A binder for this site on a bacterial HIT domain-containing protein faces a mixed chemical problem. The surface consists mostly of loops, where nonpolar side chains lie among charged groups and exposed backbone. Covering the nonpolar parts releases ordered water, but any polar group buried along with them needs a new partner.

The target sequence was: MPMFVDTSPPGQCIFCRLVAGEIPAAKVYEDTLTIAFMDIGQVNPGHVLVATRRHAATLLDITPEEAAAVMQTAQRMAQAVRRAFDPPGITLLQANGREGDQTVFHFHMHVVPRHAQDGIALTWPRKEPGPAVLQAYADRLRTALRGDDSVTSGGG

The starting binder was a nanobody, numbered here sequentially along its chain: EVQLVESGGGLVQPGGSLRLSCAASGFTISTQTMAWFRQAPGKEREGVSGIIIYYDVTYYADSVKGRFTISSDNAKNTVYLQMNSLRPEDTAVYYCARAKDSYYNSLDETGFDYWGKGTLVTVSS

The two are predicted to dock like this:
Amino acid sequence: MPMFVDTSPPGQCIFCRLVAGEIPAAKVYEDTLTIAFMDIGQVNPGHVLVATRRHAATLLDITPEEAAAVMQTAQRMAQAVRRAFDPPGITLLQANGREGDQTVFHFHMHVVPRHAQDGIALTWPRKEPGPAVLQAYADRLRTALRGDDSVTSGGG
Amino acid sequence: EVQLVESGGGLVQPGGSLRLSCAASGFTISTQTMAWFRQAPGKEREGVSGIIIYYDVTYYADSVKGRFTISSDNAKNTVYLQMNSLRPEDTAVYYCARAKDSYYNSLDETGFDYWGKGTLVTVSS
Repeated sequence: MPMFVDTSPPGQCIFCRLVAGEIPAAKVYEDTLTIAFMDIGQVNPGHVLVATRRHAATLLDITPEEAAAVMQTAQRMAQAVRRAFDPPGITLLQANGREGDQTVFHFHMHVVPRHAQDGIALTWPRKEPGPAVLQAYADRLRTALRGDDSVTSGGG
Repeated sequence: EVQLVESGGGLVQPGGSLRLSCAASGFTISTQTMAWFRQAPGKEREGVSGIIIYYDVTYYADSVKGRFTISSDNAKNTVYLQMNSLRPEDTAVYYCARAKDSYYNSLDETGFDYWGKGTLVTVSS
């Protein structure tokens, strides 16, 4: 069940068309689960997108196998970016949902070469909830994880 | 500074044609998704047409398909909307917009981060 609204027009997902070969792309790598190609809006030279071949909108919609394959392809791309462009840093970014800044609702991960003062700033306000509140947050997540597992057990 | 300046609006009779222009400055359009929106008096702003310029992939609202054509000229850094067979229902202020993402192919206005001030098109006898 998708957790976020997929705003892709029906039958018109640009990444699906790219995977199908309907859109020319500068492809770097592909396998049965993933495809890697150059982002046309290069943040810095060597900026690569790694997408699932299957249409799935967010991290919450892909399979565990797809999640592993995307991360492995992203690592392969980062190693190639390091060798070909020698950037001093690399950032991986993956967005889920409108409030997470997702705009293309076909799962993809950015592999972004980074340079000093390249205009990218990852900042956020920090909150200081204290140890008791942090423990309560952790407990809520542990409870949610047990609910996920309880569907598969007959004997508890 | 990013700016989008629309021009070409005016008064036209039903069945007539107009060509709108959107001159962009502060960025290069060649790798962007650009779109036209419109807002009629008393109505919500609605998407009209968009283009993923790098691939020349165009898309249109159903109400304008076959009548309107979006295009671009990278050398002039300008996006166009050719409007043919105009109807009174096409009367609106037309806005040019730039998408947050170069691959955006939806006419949902929340995917756009820069907007022009608009140009008025009036279709009336």

All structures and effects were computed rather than measured, with each effect judged by comparing modelled interfaces. Each mutant was built on the working design, meaning the best one so far, and compared with it.

## Mutant 1: D101Q

The binder's Asp101, in CDR3, packed against the target's Thr103 and hydrogen-bonded to it. With D101Q, predicted affinity was lowered. Glutamine kept the packing but lost the bond, and the binder's Tyr103 lost its bond to the target's Met38 backbone. The longer, neutral side chain probably suited Thr103 less well than a compact carboxylate.

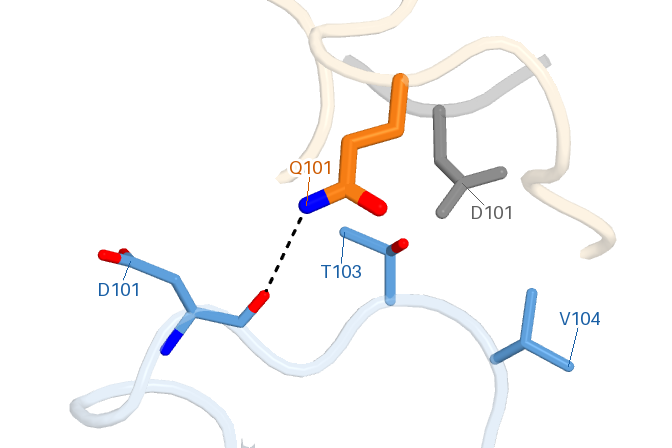
D101Q near the target's Asp101, Thr103 and Val104, with the old side chain gray, the new one orange and target residues blue. These views use one predicted model apiece and draw its polar contacts as dashes; the text follows the consensus of the predictions, so the two can differ.

## Mutant 2: Y55R+D108M

Tyr55, in CDR2, lay against the target's Ile23, Pro24 and Ile40 and bonded to the Pro24 backbone. Asp108, in CDR3, formed a salt bridge with the target's Arg98. Predicted binding after Y55R+D108M was far worse, and the binder could not be placed reliably. Putting a charge on a nonpolar patch and removing an ion pair could each have hurt, but their effects were not separated.

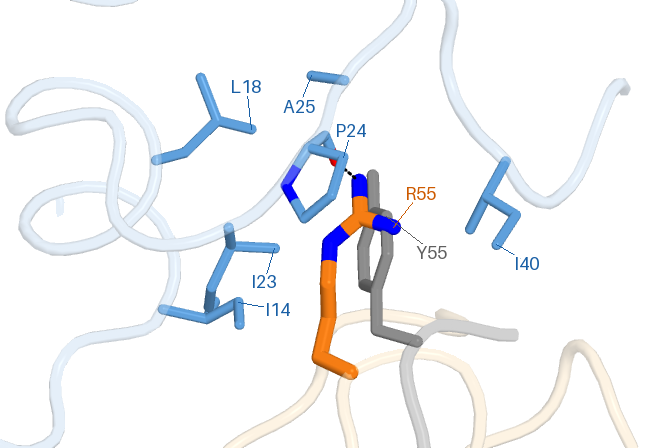
Y55R with the target's Ile14, Ile23, Pro24 and Ile40.

## Mutant 3: Y103V+S106L

In CDR3, Tyr103 contacted the target's Ile14, Phe15, Asp39, Ile40 and Leu49 and bonded to the backbone of Met38 and Ile40. Ser106 only grazed the target's Thr7. With Y103V+S106L, modelled engagement was severely impaired, leaving no trustworthy binding orientation. Valine was probably too small to replace the ring, although the leucine may have contributed.

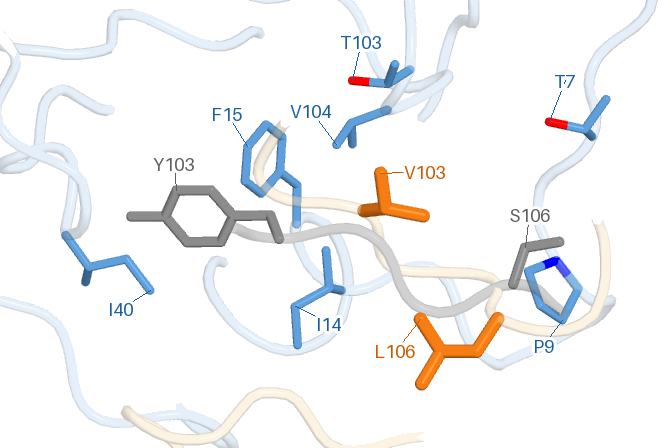
Y103V+S106L laid onto the earlier design's pose, near the target's Thr7, Ile14, Phe15 and Ile40.

## Mutant 4: I52Q+S106G

Ile52, in CDR2, rested on the target's Ile14, while Ser106 lay at the edge of the interface by Thr7. For I52Q+S106G, the predicted strength of binding persisted, and the working design was retained. Gln52 still touched Ile14, perhaps through its methylene groups, and Gly106 made no lasting contact. The binder's Thr110 gained packing on the target's Arg98, possibly offsetting the loss of the Asp108 salt bridge and of Asp101's packing on Thr103.

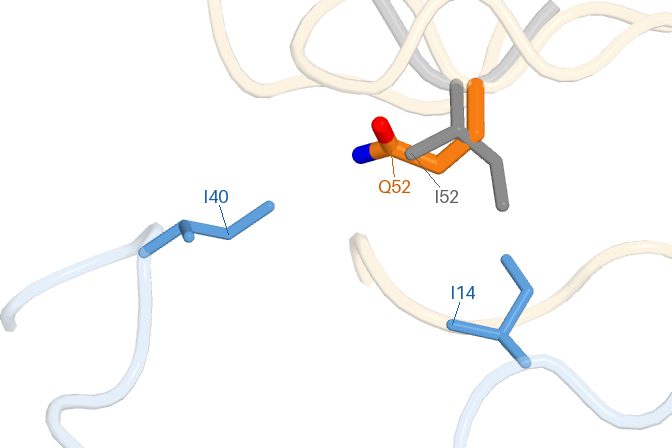
I52Q with the target's Ile14 and Ile40.

## Mutant 5: Y104W

Tyr104, in CDR3, packed on the target's Thr103. Y104W lowered the computed affinity. Tryptophan kept that contact, while the binder's Tyr55 and Tyr103 newly reached the target's Ile14 and Val104, respectively. These contacts did not explain the decline.

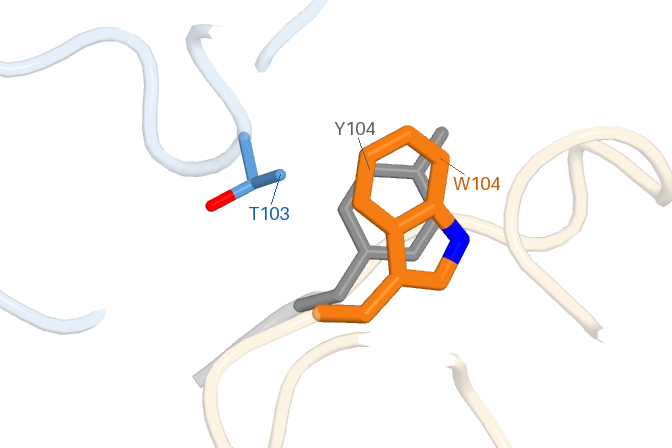
Y104W with the target's Thr103.

## Mutant 6: N105Q

Asn105, in CDR3, hydrogen-bonded to the backbone of the target's Gln12. Predicted binding after N105Q was better, and this mutant became the working design. Glutamine kept the bond, added one to the Ile14 backbone, and packed against Pro9, Cys13 and Ile14. Its extra methylene apparently carried the amide far enough to pair more fully with this stretch of backbone.

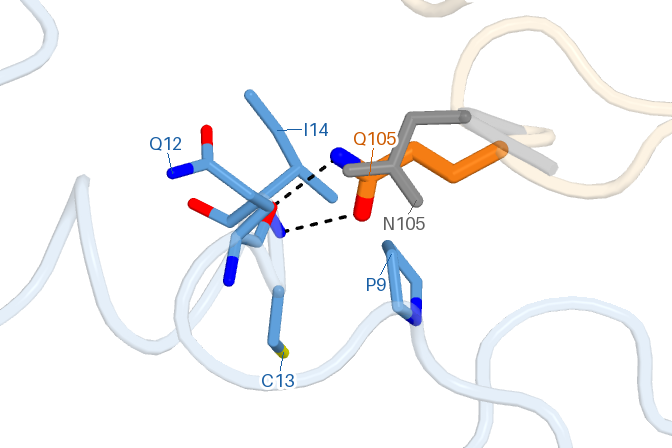
N105Q with the target's Pro9, Gln12, Cys13 and Ile14.

## Mutant 7: Y103I

Tyr103 still sat among the target's Ile14, Phe15, Asp39, Ile40 and Leu49, bonded to the Ile40 backbone. With Y103I, modelled engagement was greatly impaired. Isoleucine touched Ile14, Ile40 and Val104 but missed Phe15 and Leu49 and made no hydrogen bond. The binder also shifted, and its Thr31 left the target's Ile40. Nonpolar character alone seemed insufficient without the ring's reach.

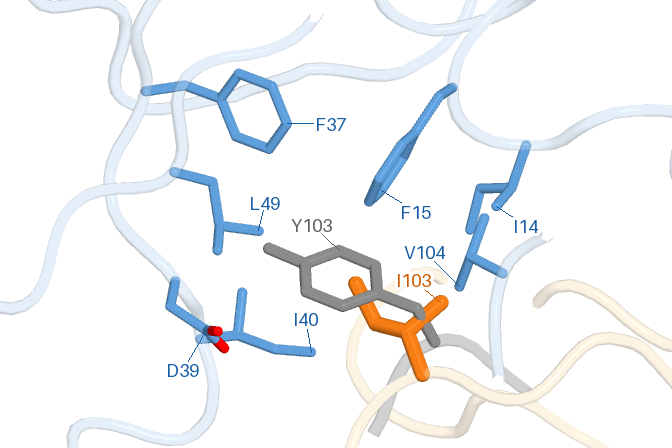
Y103I with the target's Ile14, Phe15, Ile40, Leu49 and Val104.

## Mutant 8: Y55F

Tyr55 covered the target's Ile23, Pro24 and Ile40, although the working design no longer showed its bond to Pro24. For Y55F, predicted binding strength was about the same, so tyrosine stayed. Phenylalanine covered the same patch, while the binder's Thr31 lost contact with Ile40. The ring, rather than the hydroxyl, appeared to do the work.

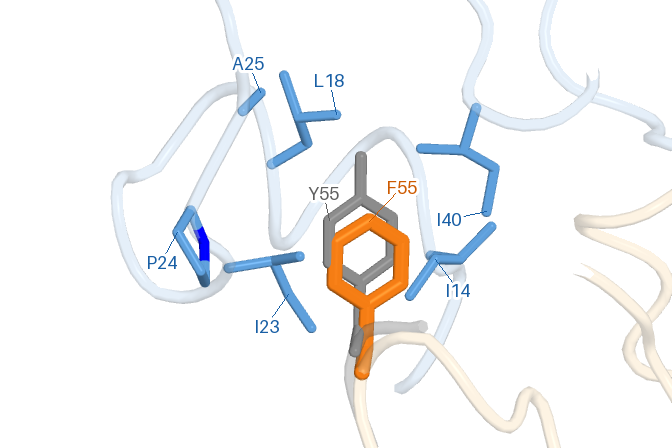
Y55F with the target's Ile23, Pro24 and Ile40.

## Mutant 9: D101N

The binder's Asp101 retained its packing and hydrogen bond with the target's Thr103. D101N sharply lowered predicted affinity. Asparagine kept the packing but lost the bond, and the binder's Gln105 slipped off the target's Pro9. Since both a longer amide and one of matching size fell short, the carboxylate itself probably mattered, perhaps as a stronger hydrogen-bond acceptor.

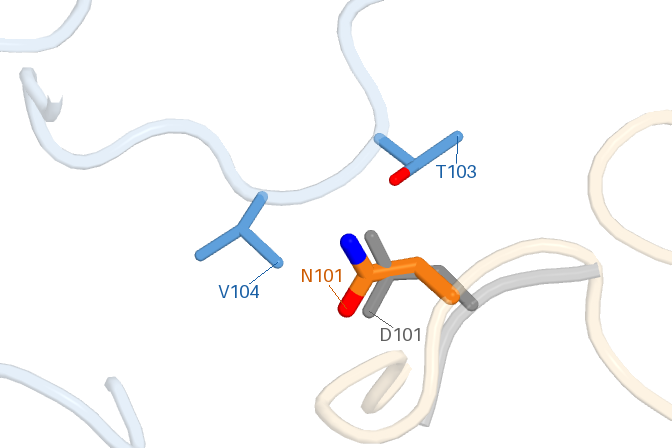
D101N with the target's Thr103 and Val104.

## Mutant 10: Q32Y

Gln32, in CDR1, had no persistent contact with the target. Computed binding after Q32Y was better, and the change was carried forward. Tyrosine made no persistent contact either, so the interface offered no explanation. Support for neighboring binder loops was one untested possibility.

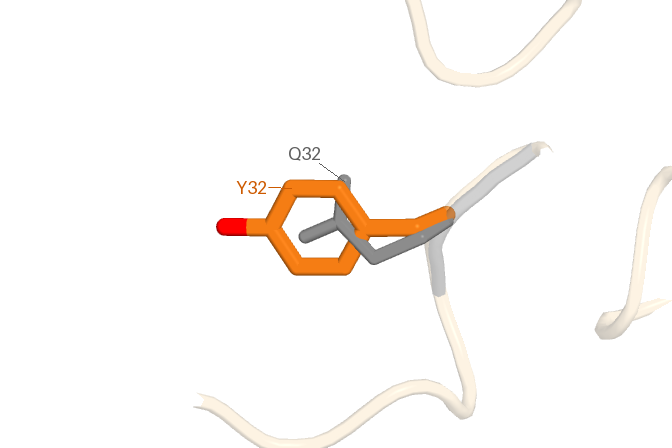
Q32Y, with no target residue close enough to be drawn.

## Mutant 11: E109D+T110Y

In CDR3, Glu109 stayed largely clear of the target, and Thr110 only brushed its Arg98. With E109D+T110Y, predicted engagement was enhanced, and both changes entered the working design. Asp109 also stayed clear, but Tyr110 packed on Arg98 and hydrogen-bonded to the backbone of Arg98 and Gln102. The binder's Ser106 gained a bond to the target's Thr7 backbone. A ring can lie along arginine while its hydroxyl reaches polar partners, but this pair alone could not assign the credit.

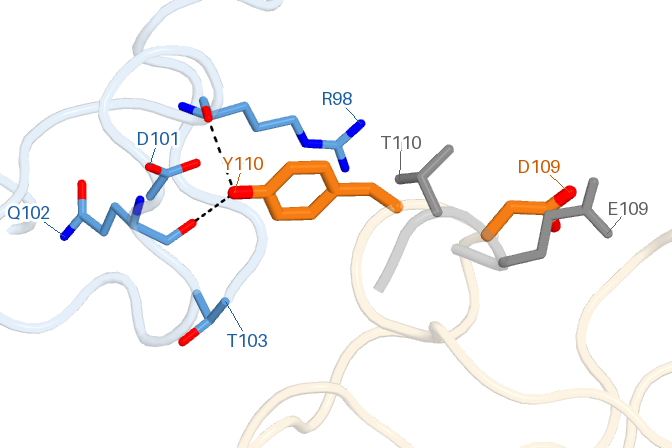
E109D+T110Y with the target's Arg98, Asp101, Gln102 and Thr103.

## Mutant 12: Y110V

Tyr110 now lay against the target's Arg98, bonded to the backbone there and at Gln102. For Y110V, the modelled strength of binding shrank. Valine had no steady hold on the target, and the bond from Ser106 to the Thr7 backbone disappeared. Because Asp109 remained, the result suggested that tyrosine's length and hydroxyl contributed in their own right.

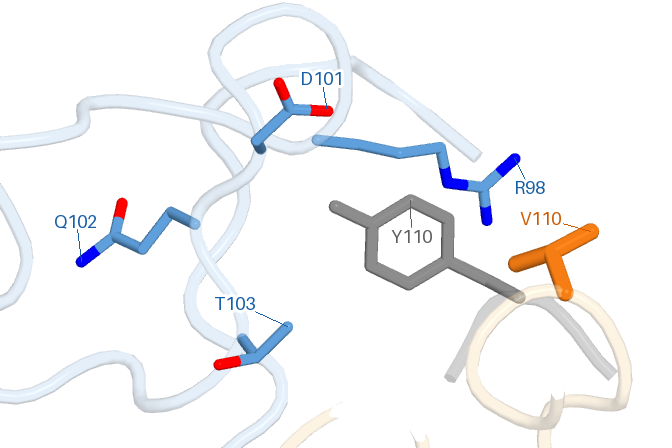
Y110V with the target's Arg98 and Gln102.

## Mutant 13: Y103F

Tyr103 packed on the target's Ile14, Phe15, Ile40 and Leu49 and bonded to the Ile40 backbone. Y103F lowered predicted affinity, though less severely than Y103I had. Phenylalanine preserved the packing and also touched Asp39, but could not form the bond. The ring thus seemed to fill the pocket, with the hydroxyl adding a polar anchor.

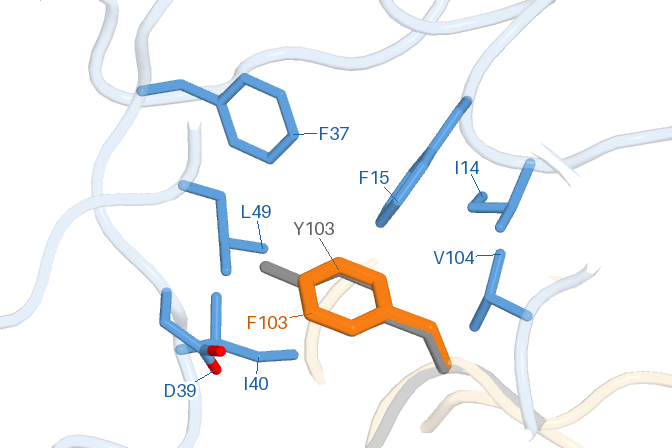
Y103F with the target's Ile14, Phe15, Asp39, Ile40 and Leu49.

## Mutant 14: Y104W

Tyr104 still rested on the target's Thr103, now in a binder with an altered CDR3. Predicted binding after Y104W was again worse. Tryptophan kept the contact and the binder's Tyr103 reached the target's Val104, but Ser106 lost its bond to the Thr7 backbone. The bulkier ring may have disturbed the loop, although the contacts revealed no loss common to both backgrounds.

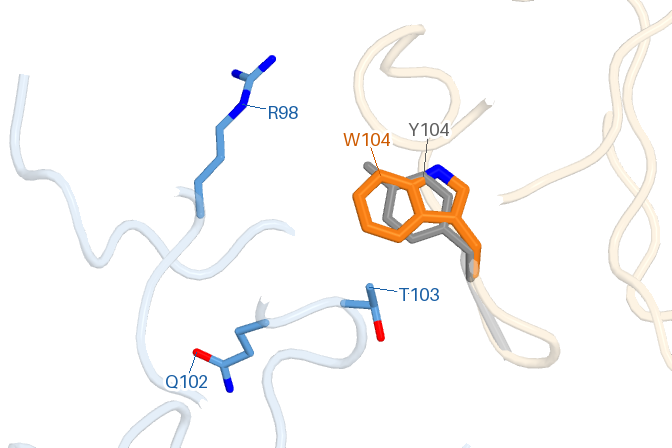
Y104W with the target's Arg98, Gln102 and Thr103.

## Mutant 15: Q105I

Gln105 packed on the target's Pro9, Cys13 and Ile14 and bonded to the backbone of Gln12 and Ile14. With Q105I, computed engagement was severely impaired. Isoleucine merely grazed Pro9, and new packing between the binder's Tyr110 and the target's Thr103 did not compensate. This position probably needed both the reach and the amide of glutamine.

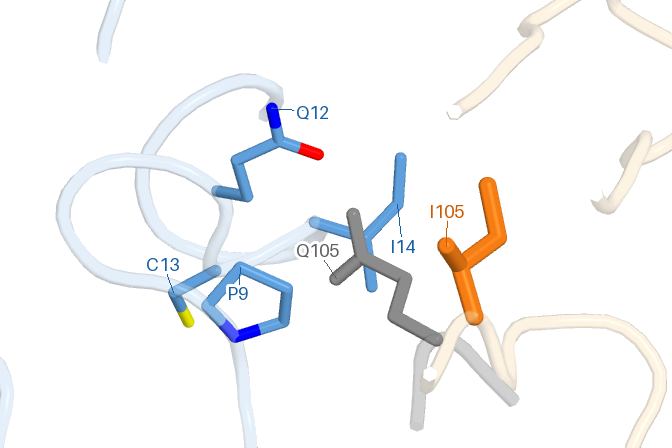
Q105I with the target's Pro9, Gln12, Cys13 and Ile14.

The best design overall was mutant 11, carrying Q32Y+N105Q+E109D+T110Y. It had a confidently modelled interface and was predicted to bind far better than the starting nanobody.

Its sequence was: EVQLVESGGGLVQPGGSLRLSCAASGFTISTYTMAWFRQAPGKEREGVSGIIIYYDVTYYADSVKGRFTISSDNAKNTVYLQMNSLRPEDTAVYYCARAKDSYYQSLDDYGFDYWGKGTLVTVSS

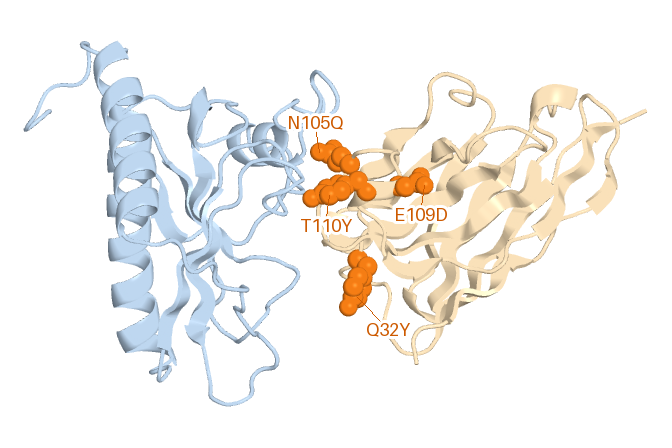
The final complex, with the target pale blue, the binder pale orange and side chains that differ from the start as orange spheres.

The predictions favored a binder that combined nonpolar packing with hydrogen bonds to the target's backbone, chiefly through CDR3. They called for tyrosine at binder position 103, filling the pocket around the target's Ile14, Phe15, Ile40 and Leu49. They also preferred glutamine at 105 along the backbone from Gln12 to Ile14, tyrosine at 110 against Arg98, and aspartate at 101 facing Thr103. Either tyrosine or phenylalanine at 55 served the patch of Ile23, Pro24 and Ile40, and tyrosine at 32 helped for unclear reasons. Asp108's salt bridge remained, but its value was never isolated.

The changes to avoid, by the same predictions, were branched aliphatic residues at binder positions 103, 105 and 110, removal of the hydroxyl at 103, neutral amides at 101, tryptophan at 104, and the combination Y55R+D108M.